Designing a minibinder against D-beta-hydroxybutyrate dehydrogenase

The chemical problem at this site is that a binder has to satisfy an exposed strand edge, whose backbone needs hydrogen-bond partners, while covering greasy side chains on both sides of it and accommodating a polar rim. The target is D-beta-hydroxybutyrate dehydrogenase from Eubacteriales, possibly just one domain of it.

Target sequence: MSEKHEAMINVNVVTFMKCFYHYMKIFAAQDRGAVINVSSMTGISSSPWNGQYGAGKAFILKMTEAVACETEKTNVDVEVITLGTTLTPSLLSNLPGGPQGEAVMKTAQTPEEVVDEAFEKLGKELSVISGERNKASVHDWKANHTEDDYIRYMGSFYQE

Starting 72-residue binder: MSRKERRKRKLPPGDPPFMVIFDVSDLTEEDVEQYLELFVRAAAKDYGLTPEEEEELYEEDIRVAKKLMEAR

Co-folded model of the target and the binder:
Amino acid sequence: MSEKHEAMINVNVVTFMKCFYHYMKIFAAQDRGAVINVSSMTGISSSPWNGQYGAGKAFILKMTEAVACETEKTNVDVEVITLGTTLTPSLLSNLPGGPQGEAVMKTAQTPEEVVDEAFEKLGKELSVISGERNKASVHDWKANHTEDDYIRYMGSFYQE
Amino acid sequence: MSRKERRKRKLPPGDPPFMVIFDVSDLTEEDVEQYLELFVRAAAKDYGLTPEEEEELYEEDIRVAKKLMEAR
């Protein structure tokens, strides 16, 4: 296992779990509080040629969904919000010029939009795909394709 | 009790009412700081926090995010 792969597991699995469970203990004891965990759409499906990255995102997603269900009848709110492309400072700094960059600006969410929906849904939904465009994309794909179709489709973007 | 009423109940001093935990594997420090400012501000509105309580919450959330960034 490479040093890069171990670091990714350490962040997305080990350190995440330590932080998440630490605050869940505090909130359970006070019977009040909220955790919003942030994951990525790459964790919803497999990511060929990028599998460890996607698996880490899936770990956050699945772990949070399970805990959210376990705590639903308590006064602790738990939510995972799953992001697509978002206009963060780093994305804006690396934005391609021309039509490709213009398409990103038209379709990507702002961080403000992500946070607004996260709090709108907190305590109401357990697992939120951020943004109507992203929700529609996931819904349309699942309605019209097998899991194999989607895995193969994702692989076509990263294949060398 | 409504979710809004639950959120406004008083807590013992020093206990946070909220935490956001990121997948930080592909985020810069600037990305994280922007997100935390937004999340903590929204939590402060929902939980009826004073400006001092909001600042304390941000300090706790940024500490956790830095721990995650150091692990990568």

The binder's strand, around F18 to F22, pairs with the target's A34 to V38. Its second helix lies against the target's P111, V115 and F119, its third against C19 and Y23, and its arginine-rich first helix reaches toward D77. All structures and binding outcomes here are computed, with nothing measured. Each mutant is compared with the working design, meaning the best so far, which at first is the starting sequence.

Probably, D31K leaves the binder holding the target far less tightly. The binder's D31, in the second helix, touches the target's T88 and hydrogen-bonds to both the side chain and backbone of S90. With lysine, the complex cannot be modelled reliably. I infer that this loop wants a hydrogen-bond acceptor, which a long cationic side chain cannot supply.

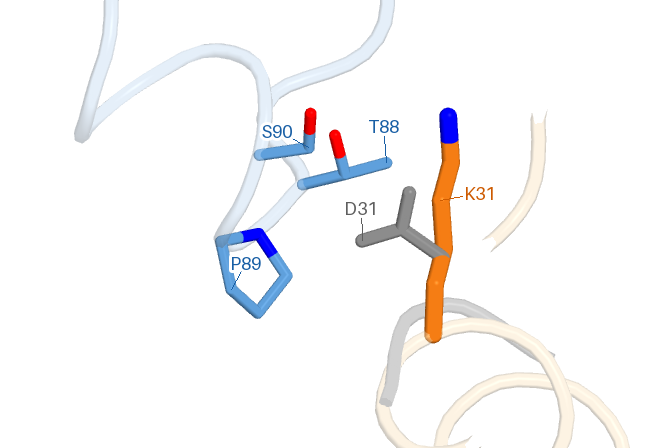
D31K beside the target's T88, P89 and S90, with the old side chain gray, the new one orange and target residues blue. In every panel, a dashed line is a polar contact in that particular model; the text goes by what most predictions agree on, which may be fewer bonds.

The P17A, F18W, R72Y variant shows greatly reduced predicted binding. Alanine at loop position 17 keeps the backbone bond to the target's A34, and the terminal tyrosine still meets V11. In the strand, F18 lies against the target's A34, I36 and F119, whereas tryptophan misses I36. The larger ring may fit poorly, though the substitutions cannot be judged separately.

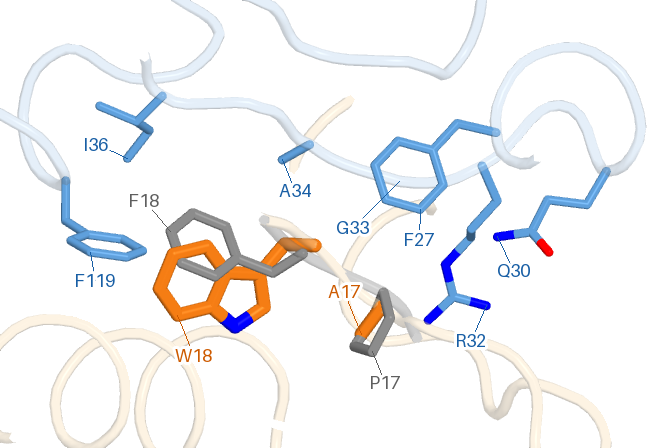
F18W and P17A near the target's A34, I36 and F119.

If I had to sum up the prediction for D15T, D31N and F39W in a word, it'd be worse. Loop position 15 only grazes the target's Q30 either way. Asparagine at 31 fails to hold T88 and S90, while tryptophan at 39, in the same helix, trades the target's V38 for A118. The binder also loses touch with P89 and P111, suggesting that this helix sits less well.

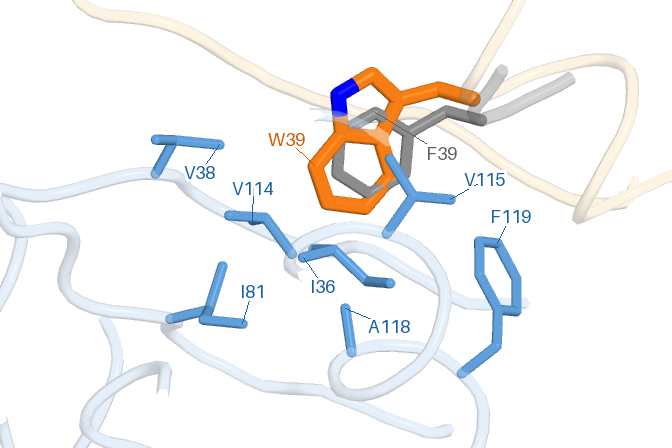
F39W among the target's I36, V38, V115, A118 and F119.

R9Q probably leaves the binder attached about as tightly as before. This loop residue stays against the target's R32 but gives up its hydrogen bonds there and to the target's D31. The binder's K10 gains a backbone bond to R32 as other nearby bonds disappear, so the loop seems able to rearrange at little cost. The working design stays unchanged.

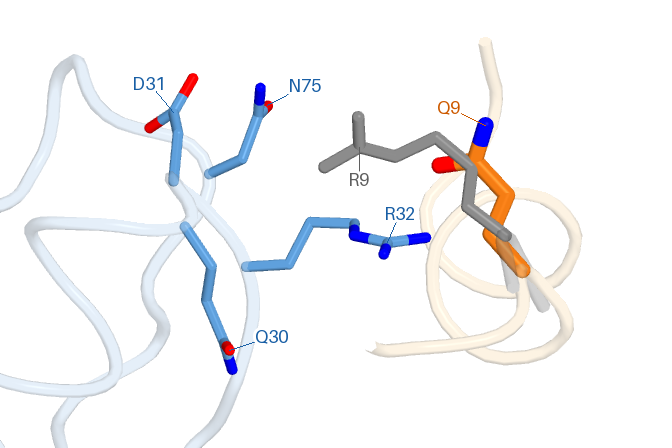
R9Q beside the target's Q30, D31 and R32.

The F18Y, Y35H, V64A variant is predicted to bind much more weakly. Tyrosine at 18 loses the target's I36, histidine at 35 in the second helix keeps P111 but loses T88, and alanine at 64 in the third helix hardly reaches C19 and Y23. Coverage thins in separate patches, and any of them could be responsible.

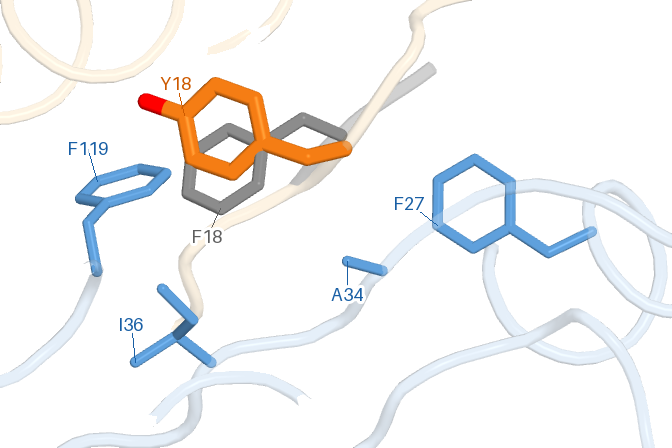
F18Y near the target's A34, I36 and F119.

My verdict on F18R, going by the prediction, is much worse. Arginine makes a backbone bond with the target's A34 and touches F27, but abandons the side-chain contacts with A34, I36 and F119. Since this substitution comes alone, it is good evidence that the hydrophobic patch suits a phenyl ring far better than a flexible, charged group.

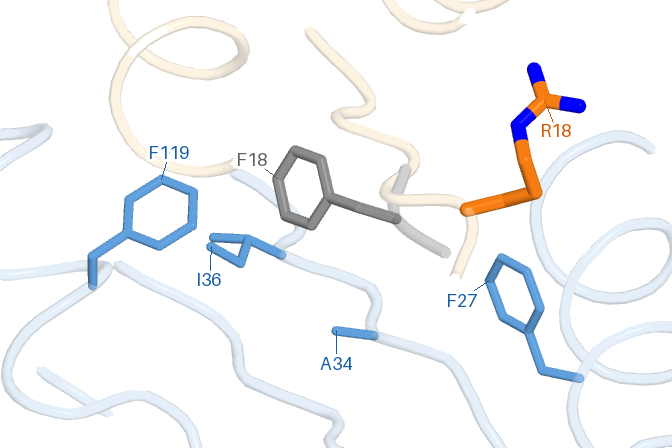
F18R with the target's F27, A34, I36 and F119.

Together, R6N, I21S and F39I probably loosen binding a great deal. Asparagine in the first helix loses R6's salt bridge to the target's D77. Serine at 21 preserves the strand pairing but no longer reaches C19, F20 or V35, and isoleucine at 39 loses I36 and V38. Stripping hydrophobic bulk from both sides of the target's strand is a plausible cause.

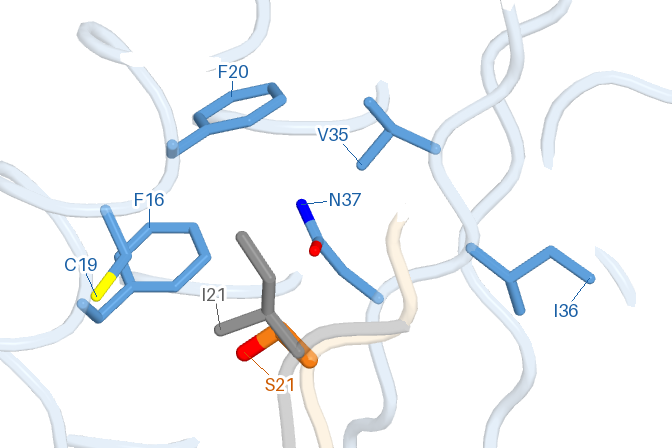
I21S facing the target's F16, C19, F20 and N37.

The D31E variant shows reduced predicted binding. Glutamate keeps the charge and the hydrogen bonds to the target's S90, and even adds one to T88, but the binder's E30 loses P89. The local contacts do not really explain the decline, although the extra methylene may nudge the helix out of its preferred position.

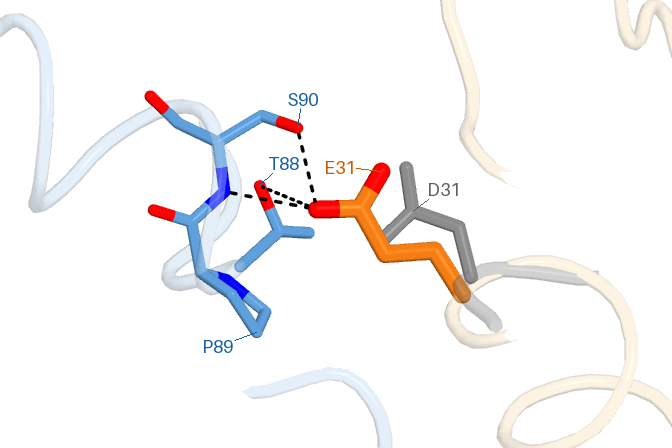
D31E alongside the target's T88, P89 and S90.

In a word, the prediction for Q34F is better. Both residues sit in the second helix against the target's P89 and P111, but an aromatic face probably covers proline rings more effectively than a polar amide does. Elsewhere, the binder's D23 gains a hydrogen bond to N12, S25 reaches M8 and Y35 reaches V114, while R6 loses its salt bridge. This mutant becomes the working design.

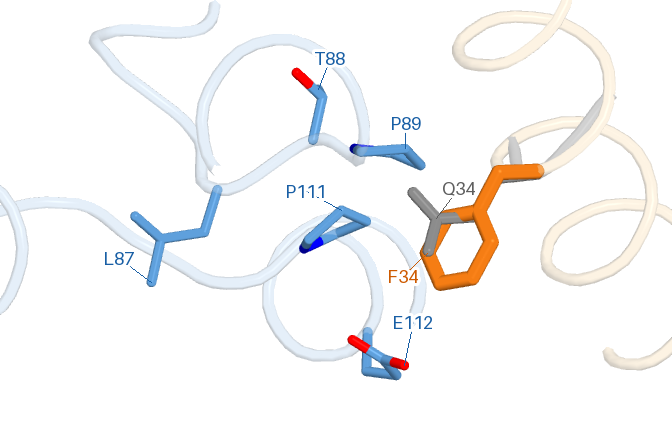
Q34F next to the target's P89 and P111.

Probably, L11F, F18H and E30D leave the binder gripping far less tightly. Loop position 11 still touches the target's R32, and histidine at 18 keeps A34, I36 and F119, while the shorter aspartate in the second helix falls away from P89. Histidine may be too polar for its patch despite reaching the same neighbours, but its share is uncertain.

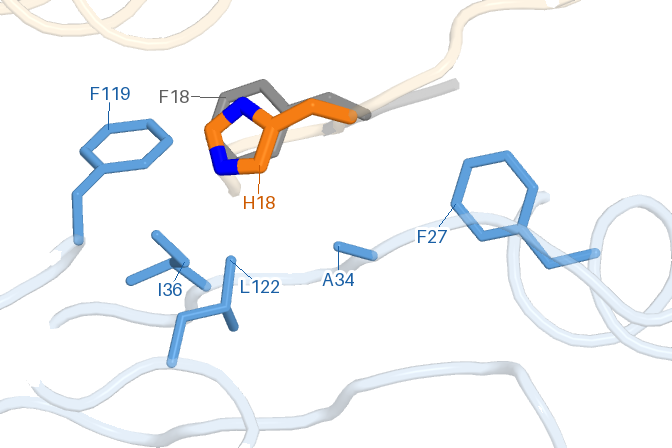
F18H among the target's A34, I36 and F119.

The Y35I variant has weaker predicted binding. In the working design, Y35 hydrogen-bonds to the target's T86 and rests against T88, P111 and V114. Isoleucine only brushes T88 and P111, and the binder's L38 loses V115 too. Being hydrophobic is apparently not enough, since this position seems to need the reach of a large ring.

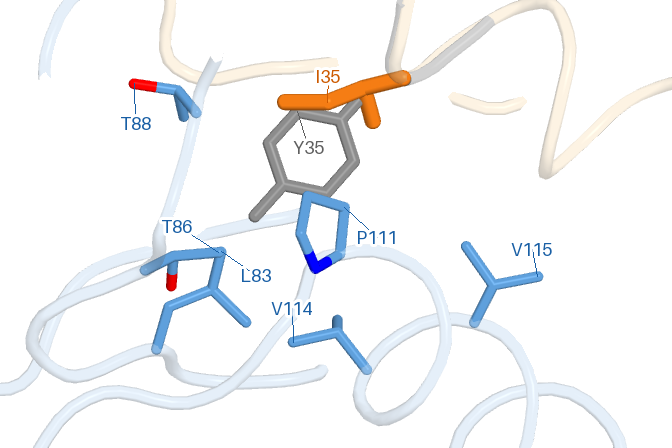
Y35I near the target's T86, T88, P111 and V114.

For V20I, F39Y and R63A, I'd sum up the prediction as much worse. Strand position 20 switches from the target's I36 to V38, and tyrosine at 39 also loses I36. Alanine in the third helix removes only a marginal contact with Y23. An added hydroxyl and a bulkier neighbour could disturb this nonpolar junction, though neither is tested alone.

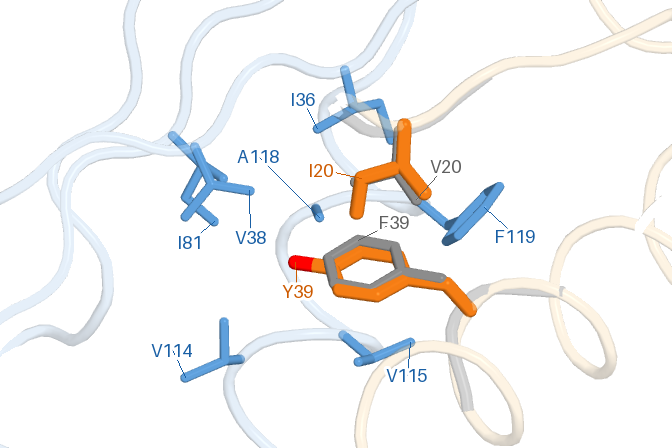
F39Y and V20I around the target's I36, V38, V115 and F119.

R7F, K8F and R9L probably weaken binding severely. The mutant has no trustworthy modelled placement, so its contacts are unknown. Before the change, R7 in the first helix forms a salt bridge with the target's D77 and bonds to the L122 backbone, K8 has no lasting contact, and R9 lies against R32. Hydrophobic replacements seem a poor match for this polar rim.

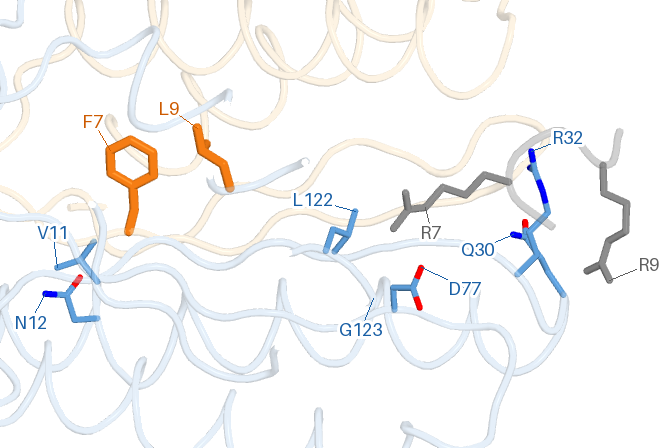
R7F and R9L laid onto the earlier design's pose, near the target's R32, D77 and L122.

The R9Q, P16L, Y47F variant shows improved predicted binding. Glutamine keeps a backbone bond to the target's R32 while removing a positive charge beside it. At loop position 16, proline only skims Y23, F27 and Q30, whereas leucine settles against both aromatics and makes a backbone bond to Q30. Phenylalanine at 47, in the second helix, firms up a faint contact with A34.

R9Q alone was neutral on the starting design, which points toward the added nonpolar contact without isolating either of the other substitutions. All three join F34 in the working design.

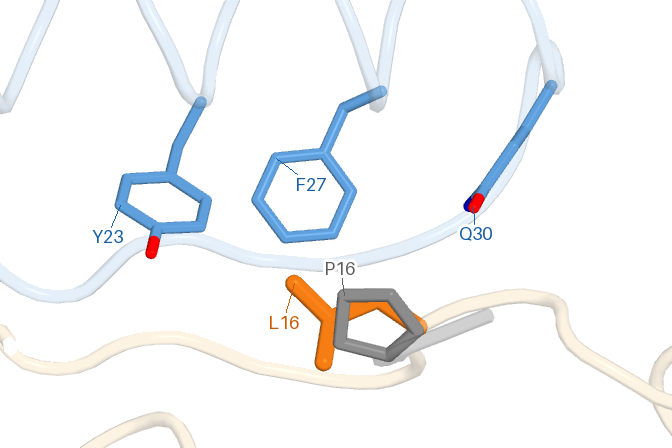
P16L beside the target's Y23, F27 and Q30.

One word for M19F, as predicted, is worse. This strand position keeps its contacts with the target's Y23 and F27 and its backbone bonds to A34 and I36, so the immediate contacts offer no explanation. Farther away, the binder's D23, S25 and F47 lose N12, M8 and A34, respectively. Perhaps a rigid ring adapts less well than a flexible aliphatic chain.

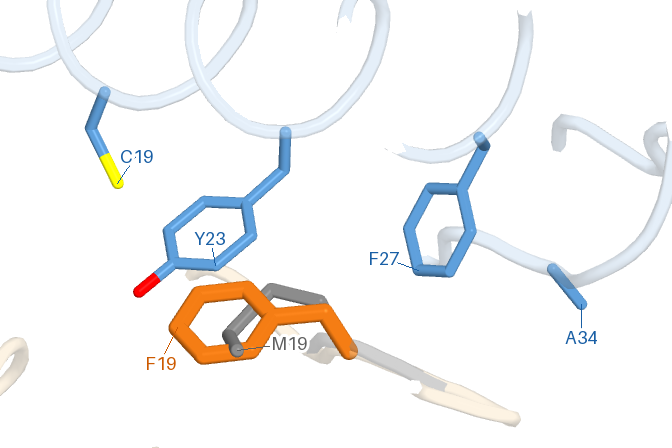
M19F next to the target's Y23 and F27.

R7W, D15Q and I21N probably leave the binder much more loosely attached. Tryptophan exchanges R7's bonds with the target's D77 and L122 for contact with R32 and G33, while position 15 still touches Q30. Asparagine at 21 gains a hydrogen bond to N37 but loses C19 and F20. Both the rim and the hydrophobic centre change, so either could contribute.

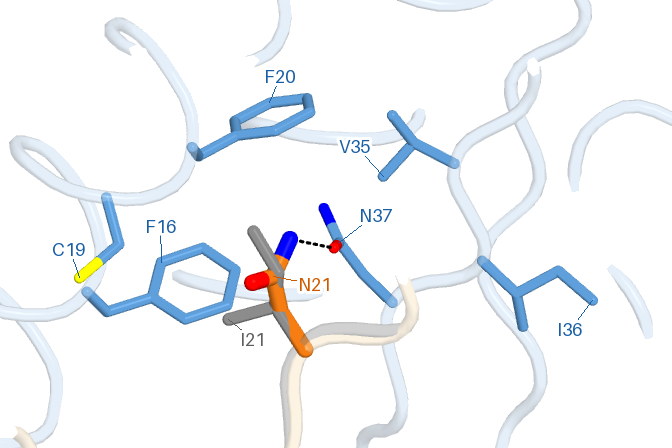
I21N with the target's F16, C19, F20 and N37.

The variant with I21N alone shows reduced predicted binding. Again the strand pairing survives, and asparagine bonds to the target's N37 while leaving C19 and F20. The new bond apparently cannot repay the lost hydrophobic contact. The decline is smaller than with R7W and D15Q included, suggesting that one or both carry a cost of their own.

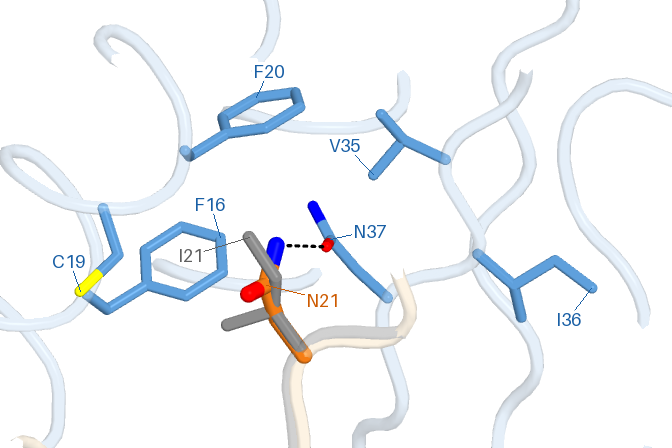
I21N on its own, facing the target's F16, C19, F20 and N37.

If I had to sum up K10P, M19L and Y35F, the predicted effect would be neutral. Proline in the loop gains a backbone bond to the target's R32, and leucine preserves methionine's contacts. Phenylalanine at 35 loses the hydrogen bond to T86 but spreads onto L83, V114 and V115. The hydroxyl looks dispensable if the ring remains, although gains and losses could be cancelling. These substitutions are not carried forward.

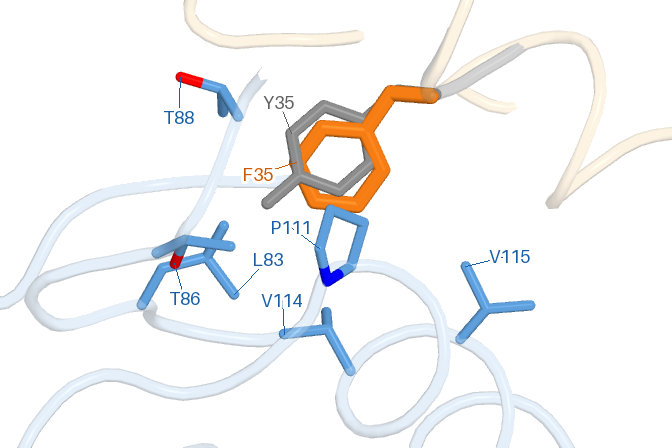
Y35F among the target's L83, T86, T88, P111, V114 and V115.

The best design overall carries R9Q, P16L, Q34F and Y47F. Its interface is modelled with confidence, and it is predicted to bind better than the start.

Final sequence: MSRKERRKQKLPPGDLPFMVIFDVSDLTEEDVEFYLELFVRAAAKDFGLTPEEEEELYEEDIRVAKKLMEAR

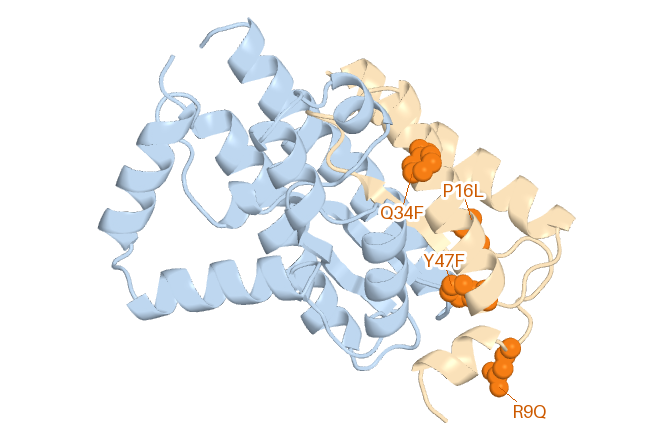
The whole final complex, with the target pale blue, the binder pale orange and side chains that differ from the start as orange spheres.

For this target, the predictions favor a strand paired with its A34 to V38 and flanked by well-fitted hydrophobic side chains. On the binder, that means phenylalanine at 18 against the target's I36 and F119, isoleucine at 21 against F16, C19 and F20, and methionine or possibly leucine at 19. They favor aromatic rings at binder positions 34 and 35 over the target's P89 and P111 region, and aspartate at 31 for its S90. Support for the binder's L16, F39 and F47, and for R7 opposite the target's D77, comes only from combined substitutions.

The predictions argue against charged or polar replacements at binder positions 18 and 21, a rigid ring at 19, a shorter branched side chain at 35, and lengthening or reversing the charge of the acid at 31. An added hydrogen bond is no assurance of better predicted binding if the surrounding fit suffers.